# Antibody Fv designs against a Brachyspira MgtE domain

The target was a magnesium transporter MgtE N-terminal domain-containing protein from Brachyspira, possibly a single domain of it.

Target sequence: MLKELLLPEIEDLIEQNQWEDISEILSLWQEAETADLITSIKKNEDKINIFKTLPKEYSIKVFPELVSIDQEHIIESMTDDEKKRIT

Starting Fv, with heavy (HC) and light (LC) chains each numbered sequentially: VH: QVQLVQSGAEVKETGESLNISCKVSGNSFTLSSISWVRQMPGNGLEWMGRIYARRDVTNYRPSFQGHVTISADKSTSTAYLQWRSLKASDTAMYYCARLLLFRNPDVGFSLIFDIWGQGTMVTVSS VL: EIVMTQSPLTLPVTPGAPASISCRSSQSLVYGGGRNYLDWYLQKPGQSPQLLIYLASNRFSGVPDRFSGSGSGTDFTLKISRVEAEDVGVYYCMQTLSGIDFGQGTRLEIK

Predicted structure:
């Protein structure tokens, strides 16, 4: 829906490393919709960067909406302290 | 600043092909999202679809999918709207417009049409 | 596709009087933190459309403050506090939540 019109814009923001702008766009969405966008991103590194830039309370709500493979990649990128915040 | 300049009016017959253009000046075309909007005589505005040239991504209103082709030529900074075979019901004014991801720090992000072409009148006689 | 319904379709107004235009959507336009993805455009006679209001209530740069937008969910209103001759034209609401759909337009006329 809105994601379809924004996806190429967000991909350009990723290429430009504009993570804060992406976070501002996504953090006001429903958590499931943000998770669906993350599913659409091709590179795992980019998924991780987007997730880690989200506001902490919001990211806790987004995490359970992610598909299992994305959850695994994001967890693998985290320190033990970071993992505790999600749980 | 940025301008959208459209090709001139067209008078065509049913069954002919047509390609109308929208040239973007004063900005990088590869960062622009260009939409086409139809206005039939005496009627309102109707979004047809858009192209995001940098990513070569095209999105159509379902009712226009397969009936028109939206494309771009990055080397000339030009977007196109194309018909393979015109119908009398294609008689309309056609606008191109830039769809911008607009940021206001106090409000957030929105999608707006901030710049419009002057319009191209297409008349199709049967 | 979201059906956008405007009323009235023609609005004759005495110069200096207020005007009010209604737009209703077939689905809620609220998304992400209470934002309403509803914009208002004006097409003056012989001109291309121009943006007036974005996200239901925010005036775009250069738009006079006599224009204001309000509403939420499925019901939206554009108001002109004192209509001037230059305000003549067709007003469109537009949604960007699910594709792009315009209302059928409201023709504002000076009587």
């Amino acid at each position: 829906m809105l994601k379809e019109l924004l996806l190429p814009e967000i991909e350009d923001l990723i290429e430009q490393n504009q993570w804060e702008d992406i976070s501002e766009i996504l953090s006001l969405w429903q958590e499931a919709e943000t998770a669906d966008l993350i599913t659409s991103i091709k590179k795992n590194e980019d998924k991780i960067n987007i997730f880690k830039t989200l506001p902490k309370e919001y990211s806790i709500k987004v995490f359970p909406e992610l598909v299992s493979i994305d959850q695994e990649h994001i967890i693998e990128s985290m320190t033990d302290d970071e993992k505790k915040r999600i749980t | 600043q940025v301008q959208l300049v459209q090709s001139g009016a067209e008078v065509k017959e049913t069954g002919e092909s047509l390609n109308i253009s929208c040239k973007v000046s004063g900005n990088s075309f590869t960062l622009s999202s260009i939409s086409w909007v139809r206005q039939m005589p005496g009627n309102g505005l109707e979004w047809m679809g858009r192209i995001y040239a940098r990513r070569d991504v095209t999105n159509y209103r379902p009712s226009f999918q397969g009936h028109v082709t939206i494309s771009a030529d990055k080397s000339t900074s030009t977007a196109y709207l194309q018909w393979r075979s015109l119908k009398a019901s294609d008689t309309a004014m056609y606008y191109c417009a830039r769809l911008l991801l607009f940021r206001n720090p106090d409000v957030g992000f929105s999608l707006i049409f901030d710049i419009w072409g002057q319009g191209t009148m297409v008349t199709v006689s049967s | 596709e979201i059906v956008m319904t405007q009323s009235p379709l023609t609005l004759p107004v005495t110069p200096g009087a207020p005007a009010s235009i209604s737009c209703r959507s077939s689905q809620s336009l609220v998304y992400g933190g209470g934002r309403n993805y509803l914009d208002w455009y004006l097409q003056k006679p012989g001109q291309s459309p121009q943006l007036l209001i974005y996200l239901a209530s925010n005036r775009f740069s250069g738009v006079p403050d006599r224009f204001s937008g309000s509403g939420s969910g499925t019901d939206f209103t554009l108001k002109i506090s004192r209509v001037e001759a230059e305000d003549v034209g067709v007003y469109y609401c537009m949604q960007t939540l699910s594709g792009i759909d315009f209302g059928q337009g409201t023709r504002l006329e000076i009587k």

All structures and outcomes here are model predictions, and none was tested experimentally.

## Contacts around target L5 and L28

Design 1 carried HC R50->P + HC N59->S + LC Y31->K. HC R50 had hydrogen-bonded to the backbone of target E4 and L5, both HC residues had rested against L5, and LC Y31 had touched target L2, W29 and E33. The variant was predicted to bind less tightly than the starting design. Both HC positions lost contact, and LC K31 offered only a salt bridge to E33, probably poor compensation for the lost packing and hydrogen bonds.

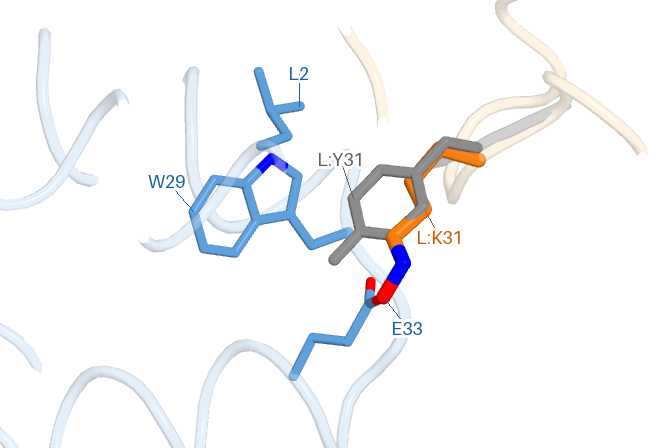
LC Y31->K near target L2, W29 and E33, with the old side chain gray, the new one orange and target residues blue. Only one of the repeated predictions is pictured each time, with dashes for its possible hydrogen bonds; some don't hold up in repeat predictions, and the text doesn't count them.

Design 2 combined HC S33->Y + HC F109->S + LC G32->R. HC S33 had made no lasting contact, HC F109 had lain against target E24 and I25, and LC G32 had shared a backbone hydrogen bond with L28. The predicted interface was about as good as the starting one. In a shifted pose, HC Y33 reached L5, L6 and E9, HC S109 met L28, and LC R32 paired with D36. Losses around E11 and E15 may have offset these gains.

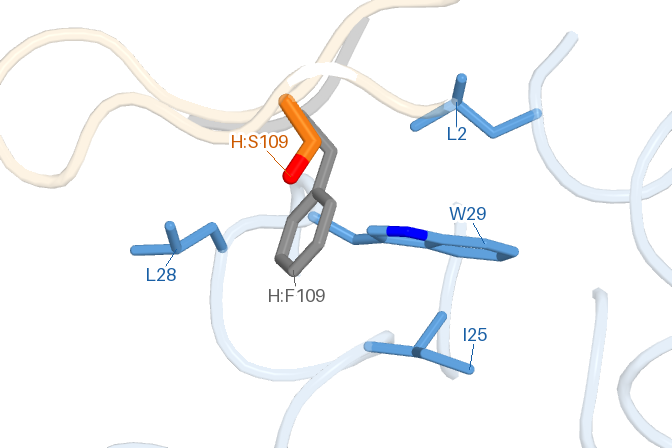
HC F109->S near target L2, I25, L28 and W29, with the old binder overlaid on the new pose.

Design 3 introduced HC L101->T + HC L111->H + LC G99->P. HC L101 had contacted target L6 and E9, HC L111 had covered L5 and L6, and LC G99 had grazed L5. The swaps were predicted to destabilize the complex. HC T101 hydrogen-bonded to E9 and LC P99 reached M1, but HC H111 no longer covered L5. The more polar side chains probably suited this leucine patch less well.

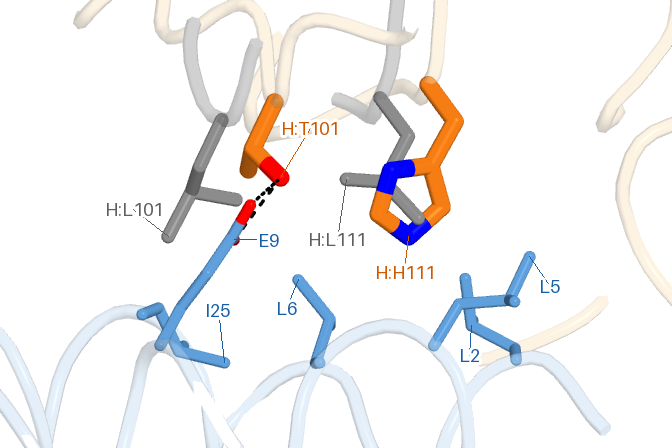
HC L111->H and HC L101->T near target L2, L5, L6, E9 and I25.

## The heavy-chain loops and the acidic residues

Design 4 made the CDR-H1 swaps HC F29->S + HC L31->I. The phenylalanine had no persistent target contact, and the leucine only brushed target D12. The variant was predicted to bind more tightly than the starting design and became the best design so far. Neither new residue engaged the target, so direct contacts did not explain the gain. Elsewhere, HC F109 moved from E24 toward L6, suggesting an indirect adjustment of the fit.

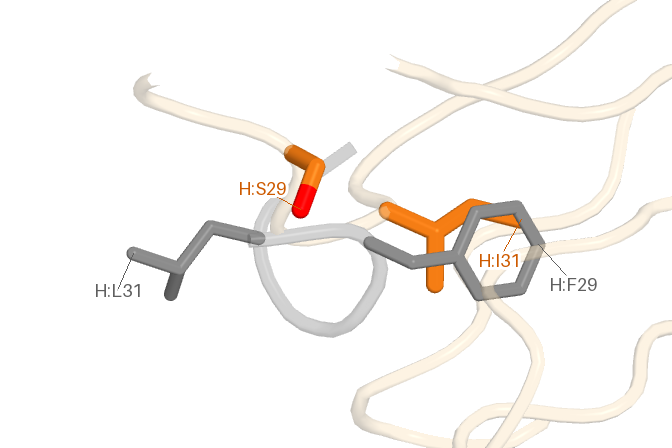
HC L31->I and HC F29->S, with the old binder overlaid on the new pose and no target residue near enough to draw.

Design 5 added HC R103->Y + HC F109->I + HC F113->G. HC R103 had formed a salt bridge with target E24, HC F109 had touched L6, I25 and L28, and HC F113 had not engaged the target. The predicted interface was worse than that of design 4. HC Y103 lay against E24, I25 and L28, and HC I109 against L6, I25 and W29. The salt bridge was gone, and glycine may have loosened CDR-H3, but neither effect was isolated.

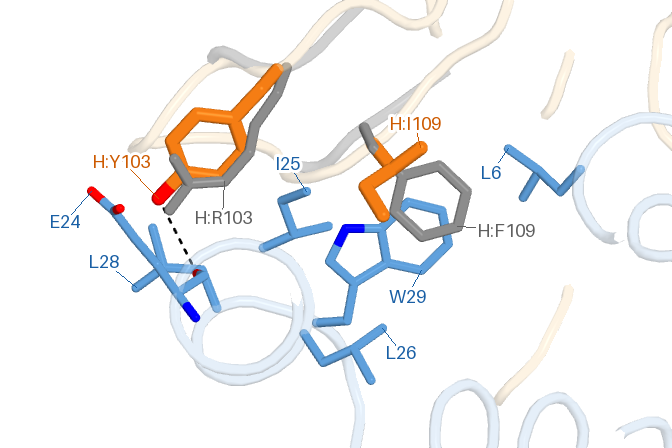
HC F109->I and HC R103->Y near target L6, E24, I25, L28 and W29, with the old binder overlaid on the new pose.

Design 6 tested HC Y52->R + HC R54->H. The tyrosine had covered target P8, E9 and D12, hydrogen-bonding to both acids, while the arginine had paired with D12 and E15. The predicted stability of the complex was essentially unchanged. HC R52 formed salt bridges with E9 and D12, and HC H54 hydrogen-bonded to E15. Moving the positive charge along this acidic stretch was apparently an even exchange.

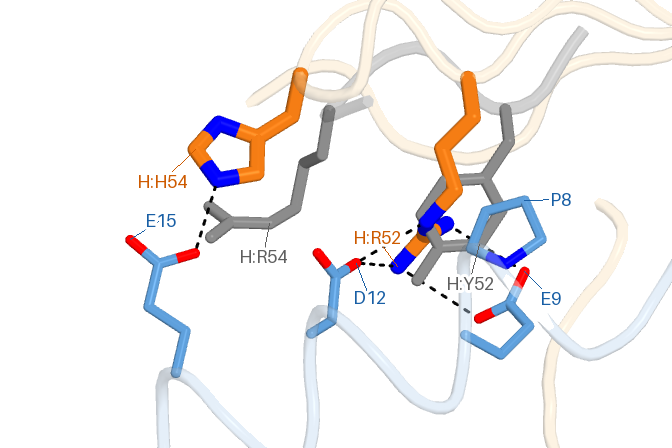
HC Y52->R and HC R54->H near target P8, E9, D12 and E15.

Design 7 carried HC R55->L + HC F109->I + HC L111->F. HC R55 had touched target P8 and formed salt bridges with E11, D12 and E15. HC F109 had contacted L6, I25 and L28, and HC L111 had covered L5 and L6. The variant was expected to bind more tightly than design 4 and replaced it as the best design so far. HC L55 packed against P8, E11 and D12, HC I109 met I25, L28 and W29, and HC F111 spanned L2, L5, L6 and E9. Broader nonpolar packing plausibly outweighed the lost salt bridges, which often contribute little when exposed to water.

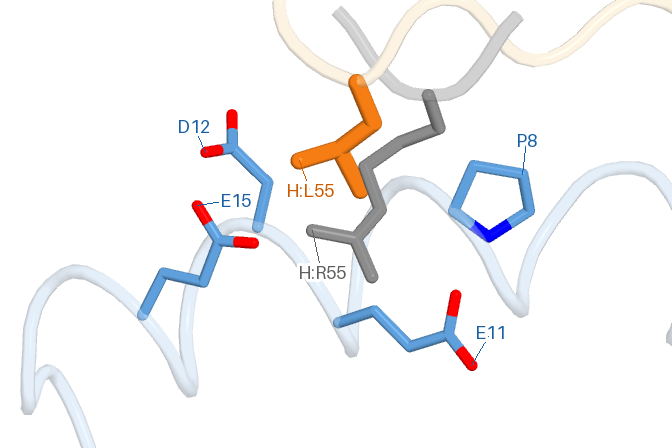
HC R55->L near target P8, E11, D12 and E15.

## The N-terminal leucine patch

Design 8 combined HC N59->D + HC F111->W + LC L97->I. HC N59 had grazed target E4, HC F111 had covered the three leucines and E9, and LC L97 had shared a backbone hydrogen bond with L2. The predicted interface was far worse than that of design 7. LC I97 kept that bond, but HC D59 made no contact, HC W111 missed E9, and HC R50 lost its hydrogen bond to L5. The bulky indole may have displaced its neighbors.

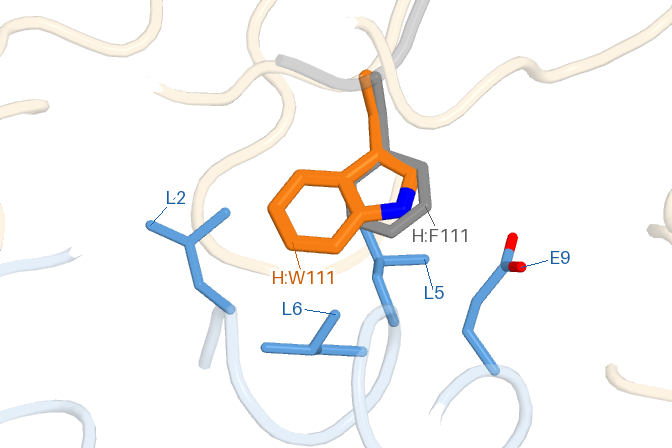
HC F111->W near target L2, L5, L6 and E9.

Design 9 introduced HC R103->M + HC F111->I + LC Y37->I. HC R103 had paired with target E24 and touched I25, HC F111 had spanned L2, L5, L6 and E9, and LC Y37 had rested on L2. The swaps were predicted to destabilize the complex substantially. HC M103 and LC I37 both lost the target, and HC I111 kept only the leucines. Thinner contact at three separate points was the likely cause.

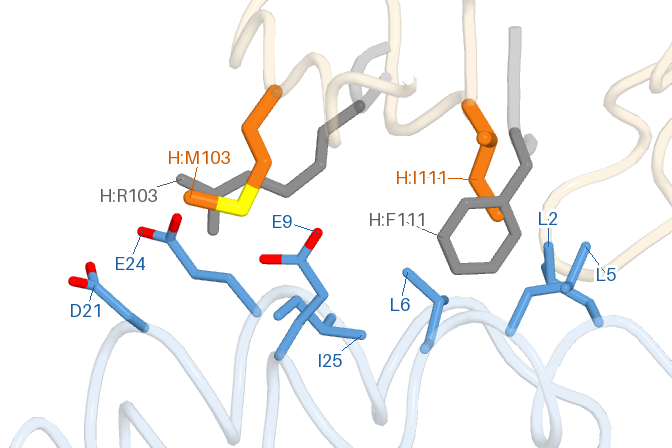
HC F111->I and HC R103->M near target L2, L5, L6, E9, D21, E24 and I25.

Design 10 made the swaps HC R54->K + HC L55->N + HC F111->L. HC R54 had paired with target D12, HC L55 had covered P8, E11 and D12, and HC F111 had lain across the leucines and E9. The variant was predicted to bind far less tightly than design 7. HC K54 touched D12 without a salt bridge, HC N55 only skimmed P8, and HC L111 held L5 alone. Losing packing on both P8 and the leucines probably added to the cost of the missing charge pair.

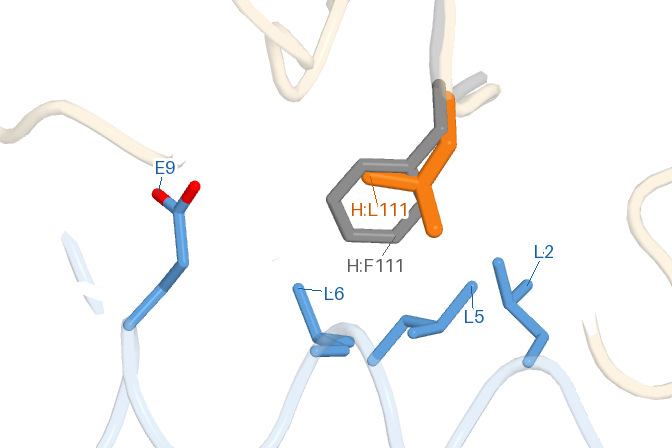
HC F111->L near target L2, L5, L6 and E9.

Design 11 tested HC L99->E + LC T96->L + LC S98->T. HC L99 had packed against target L5, while LC T96 and LC S98 had lightly touched L2 and M1, respectively. The predicted interface was much poorer than that of the best design so far. LC T98 gained packing on M1 and LC L96 stayed marginal, but HC E99 only grazed L5, and HC R50 and HC Y52 lost hydrogen bonds. A carboxylate beside a leucine, on an already acidic target, was probably unfavorable.

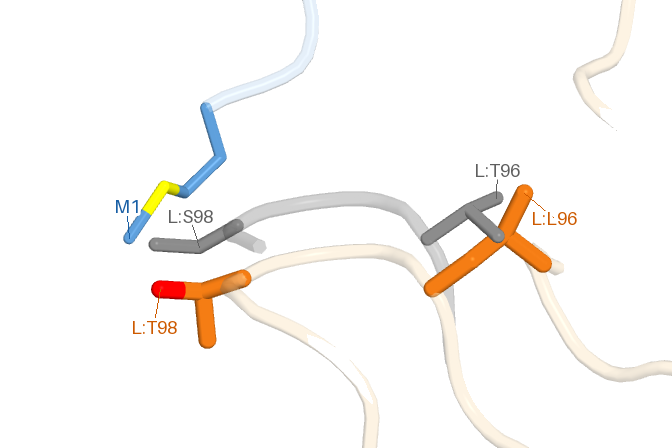
LC S98->T and LC T96->L near target M1.

Design 12 paired HC N59->E + LC I100->Y. The asparagine had brushed target E4, and the isoleucine had contacted L5. The complex was predicted to be about as stable as with design 7. The pose shifted, with LC Y100 still on L5 and HC E59 at the fringe. HC I31 gained E9, D12 and L13, perhaps balancing packing lost elsewhere on L5 and L6.

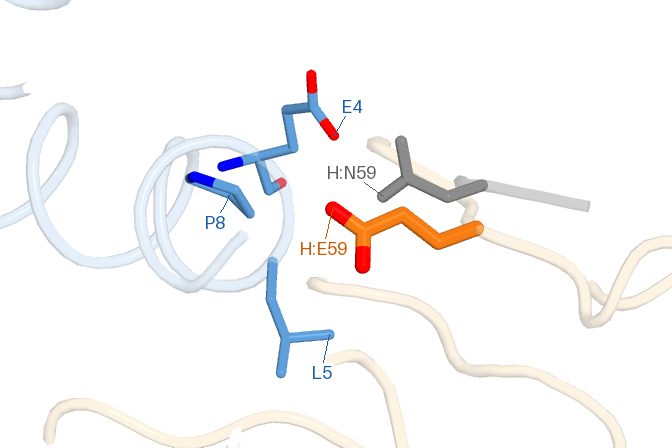
HC N59->E near target E4, L5 and P8.

## CDR-H3 and the E24 to L28 surface

Design 13 carried HC R103->Y + LC Y31->L. The arginine had paired with target E24 and touched I25, and the tyrosine had rested on E33. The variant was expected to bind about as tightly as design 7. HC Y103 covered E24, I25 and L28, and LC L31 retained E33. Aromatic packing apparently could replace the salt bridge, suggesting that this swap alone did not account for design 5.

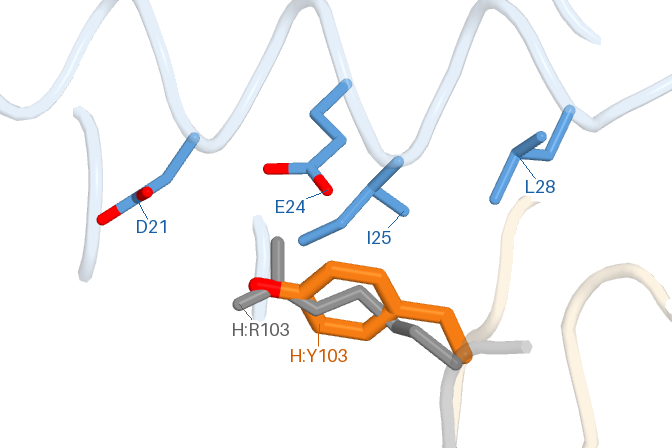
HC R103->Y near target D21, E24, I25 and L28.

Design 14 combined HC G108->D + HC F111->L. The glycine had skimmed target L28, and the phenylalanine had covered L2, L5, L6 and E9. The predicted interface was worse than that of design 7. HC D108 remained marginal, HC L111 kept the leucines but not E9, and HC R103 lost E24 and I25. The aspartate may have altered the loop's shape or diverted that arginine.

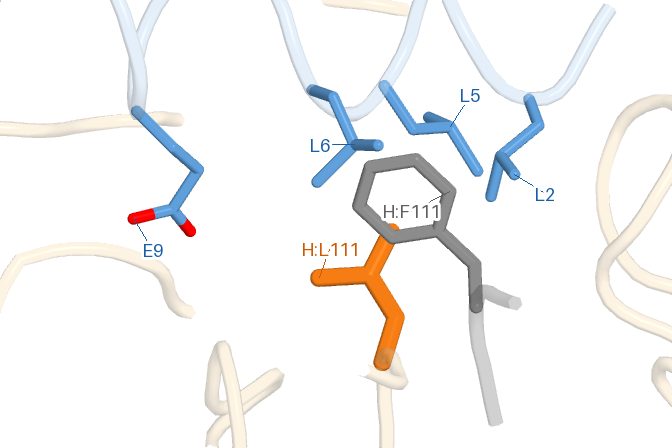
HC F111->L near target L2, L5, L6 and E9.

Design 15 introduced HC I109->F + HC S110->V + HC F111->L. HC I109 had touched target I25, L28 and W29, HC S110 had no lasting contact, and HC F111 had spanned the leucines and E9. The swaps were predicted to stabilize the complex relative to design 7 and were retained. HC F109 lay on D21, E24 and I25, HC L111 covered L5, L6 and E9, and HC I31 gained E9, D12 and L13. HC V110 stayed off the target but may have reshaped the loop. Since HC F111->L also appeared in two poorer designs, its effect seemed to depend on the accompanying swaps.

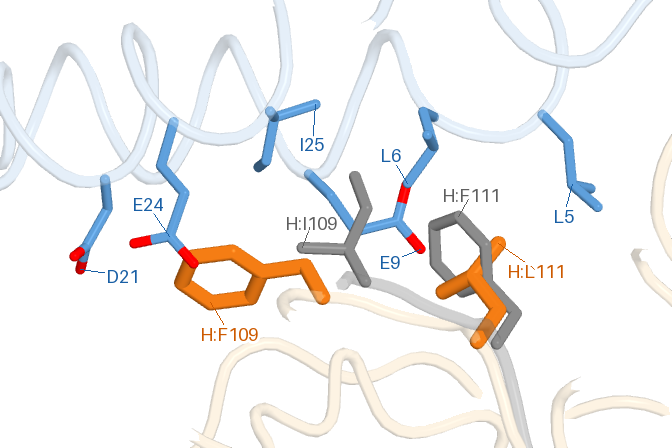
HC F111->L and HC I109->F near target L5, L6, E9, D21, E24 and I25, with the old binder overlaid on the new pose.

## The resulting interface

Design 15 was the overall best, with a confidently modelled interface predicted to be far better than the starting one. HC positions 109 and 111 had reverted, leaving HC F29->S + HC L31->I + HC R55->L + HC S110->V.

Final sequence: VH: QVQLVQSGAEVKETGESLNISCKVSGNSSTISSISWVRQMPGNGLEWMGRIYARLDVTNYRPSFQGHVTISADKSTSTAYLQWRSLKASDTAMYYCARLLLFRNPDVGFVLIFDIWGQGTMVTVSS VL: EIVMTQSPLTLPVTPGAPASISCRSSQSLVYGGGRNYLDWYLQKPGQSPQLLIYLASNRFSGVPDRFSGSGSGTDFTLKISRVEAEDVGVYYCMQTLSGIDFGQGTRLEIK

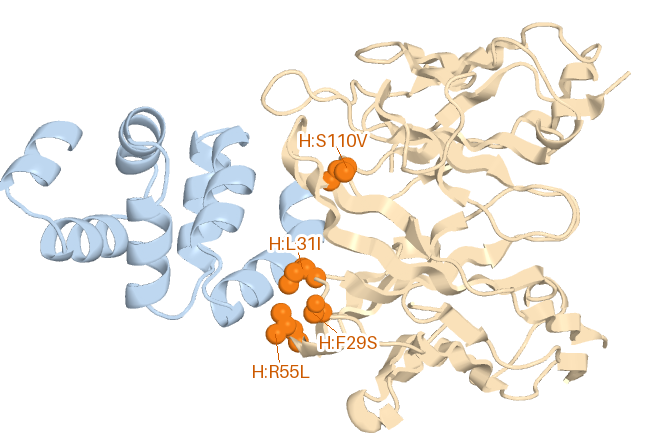
The final complex, with the target pale blue, the binder pale orange and side chains differing from the start as orange spheres.

The predictions favored nonpolar cover for target L2, L5 and L6, supplied by HC L111, LC I100, LC Y31 and LC Y37, with backbone hydrogen bonds from HC R50 and LC L97. At HC 111, the improved variants had leucine or phenylalanine that also reached E9. Along P8 to L13, they favored packing by HC I31, HC Y52, HC L55 and HC V57, alongside salt bridges from HC R50 to E9 and HC R54 to D12. Near E24 and I25, they accepted arginine or tyrosine at HC 103 and a large hydrophobic residue at HC 109.

Combinations predicted to weaken binding included those placing acids at HC 99 or 108, histidine or tryptophan at HC 111, proline at HC 50, or asparagine at HC 55, although no swap was tested alone. Overall, the predictions favored broad packing with a few well-placed arginines over pairing every target acid with a positive charge.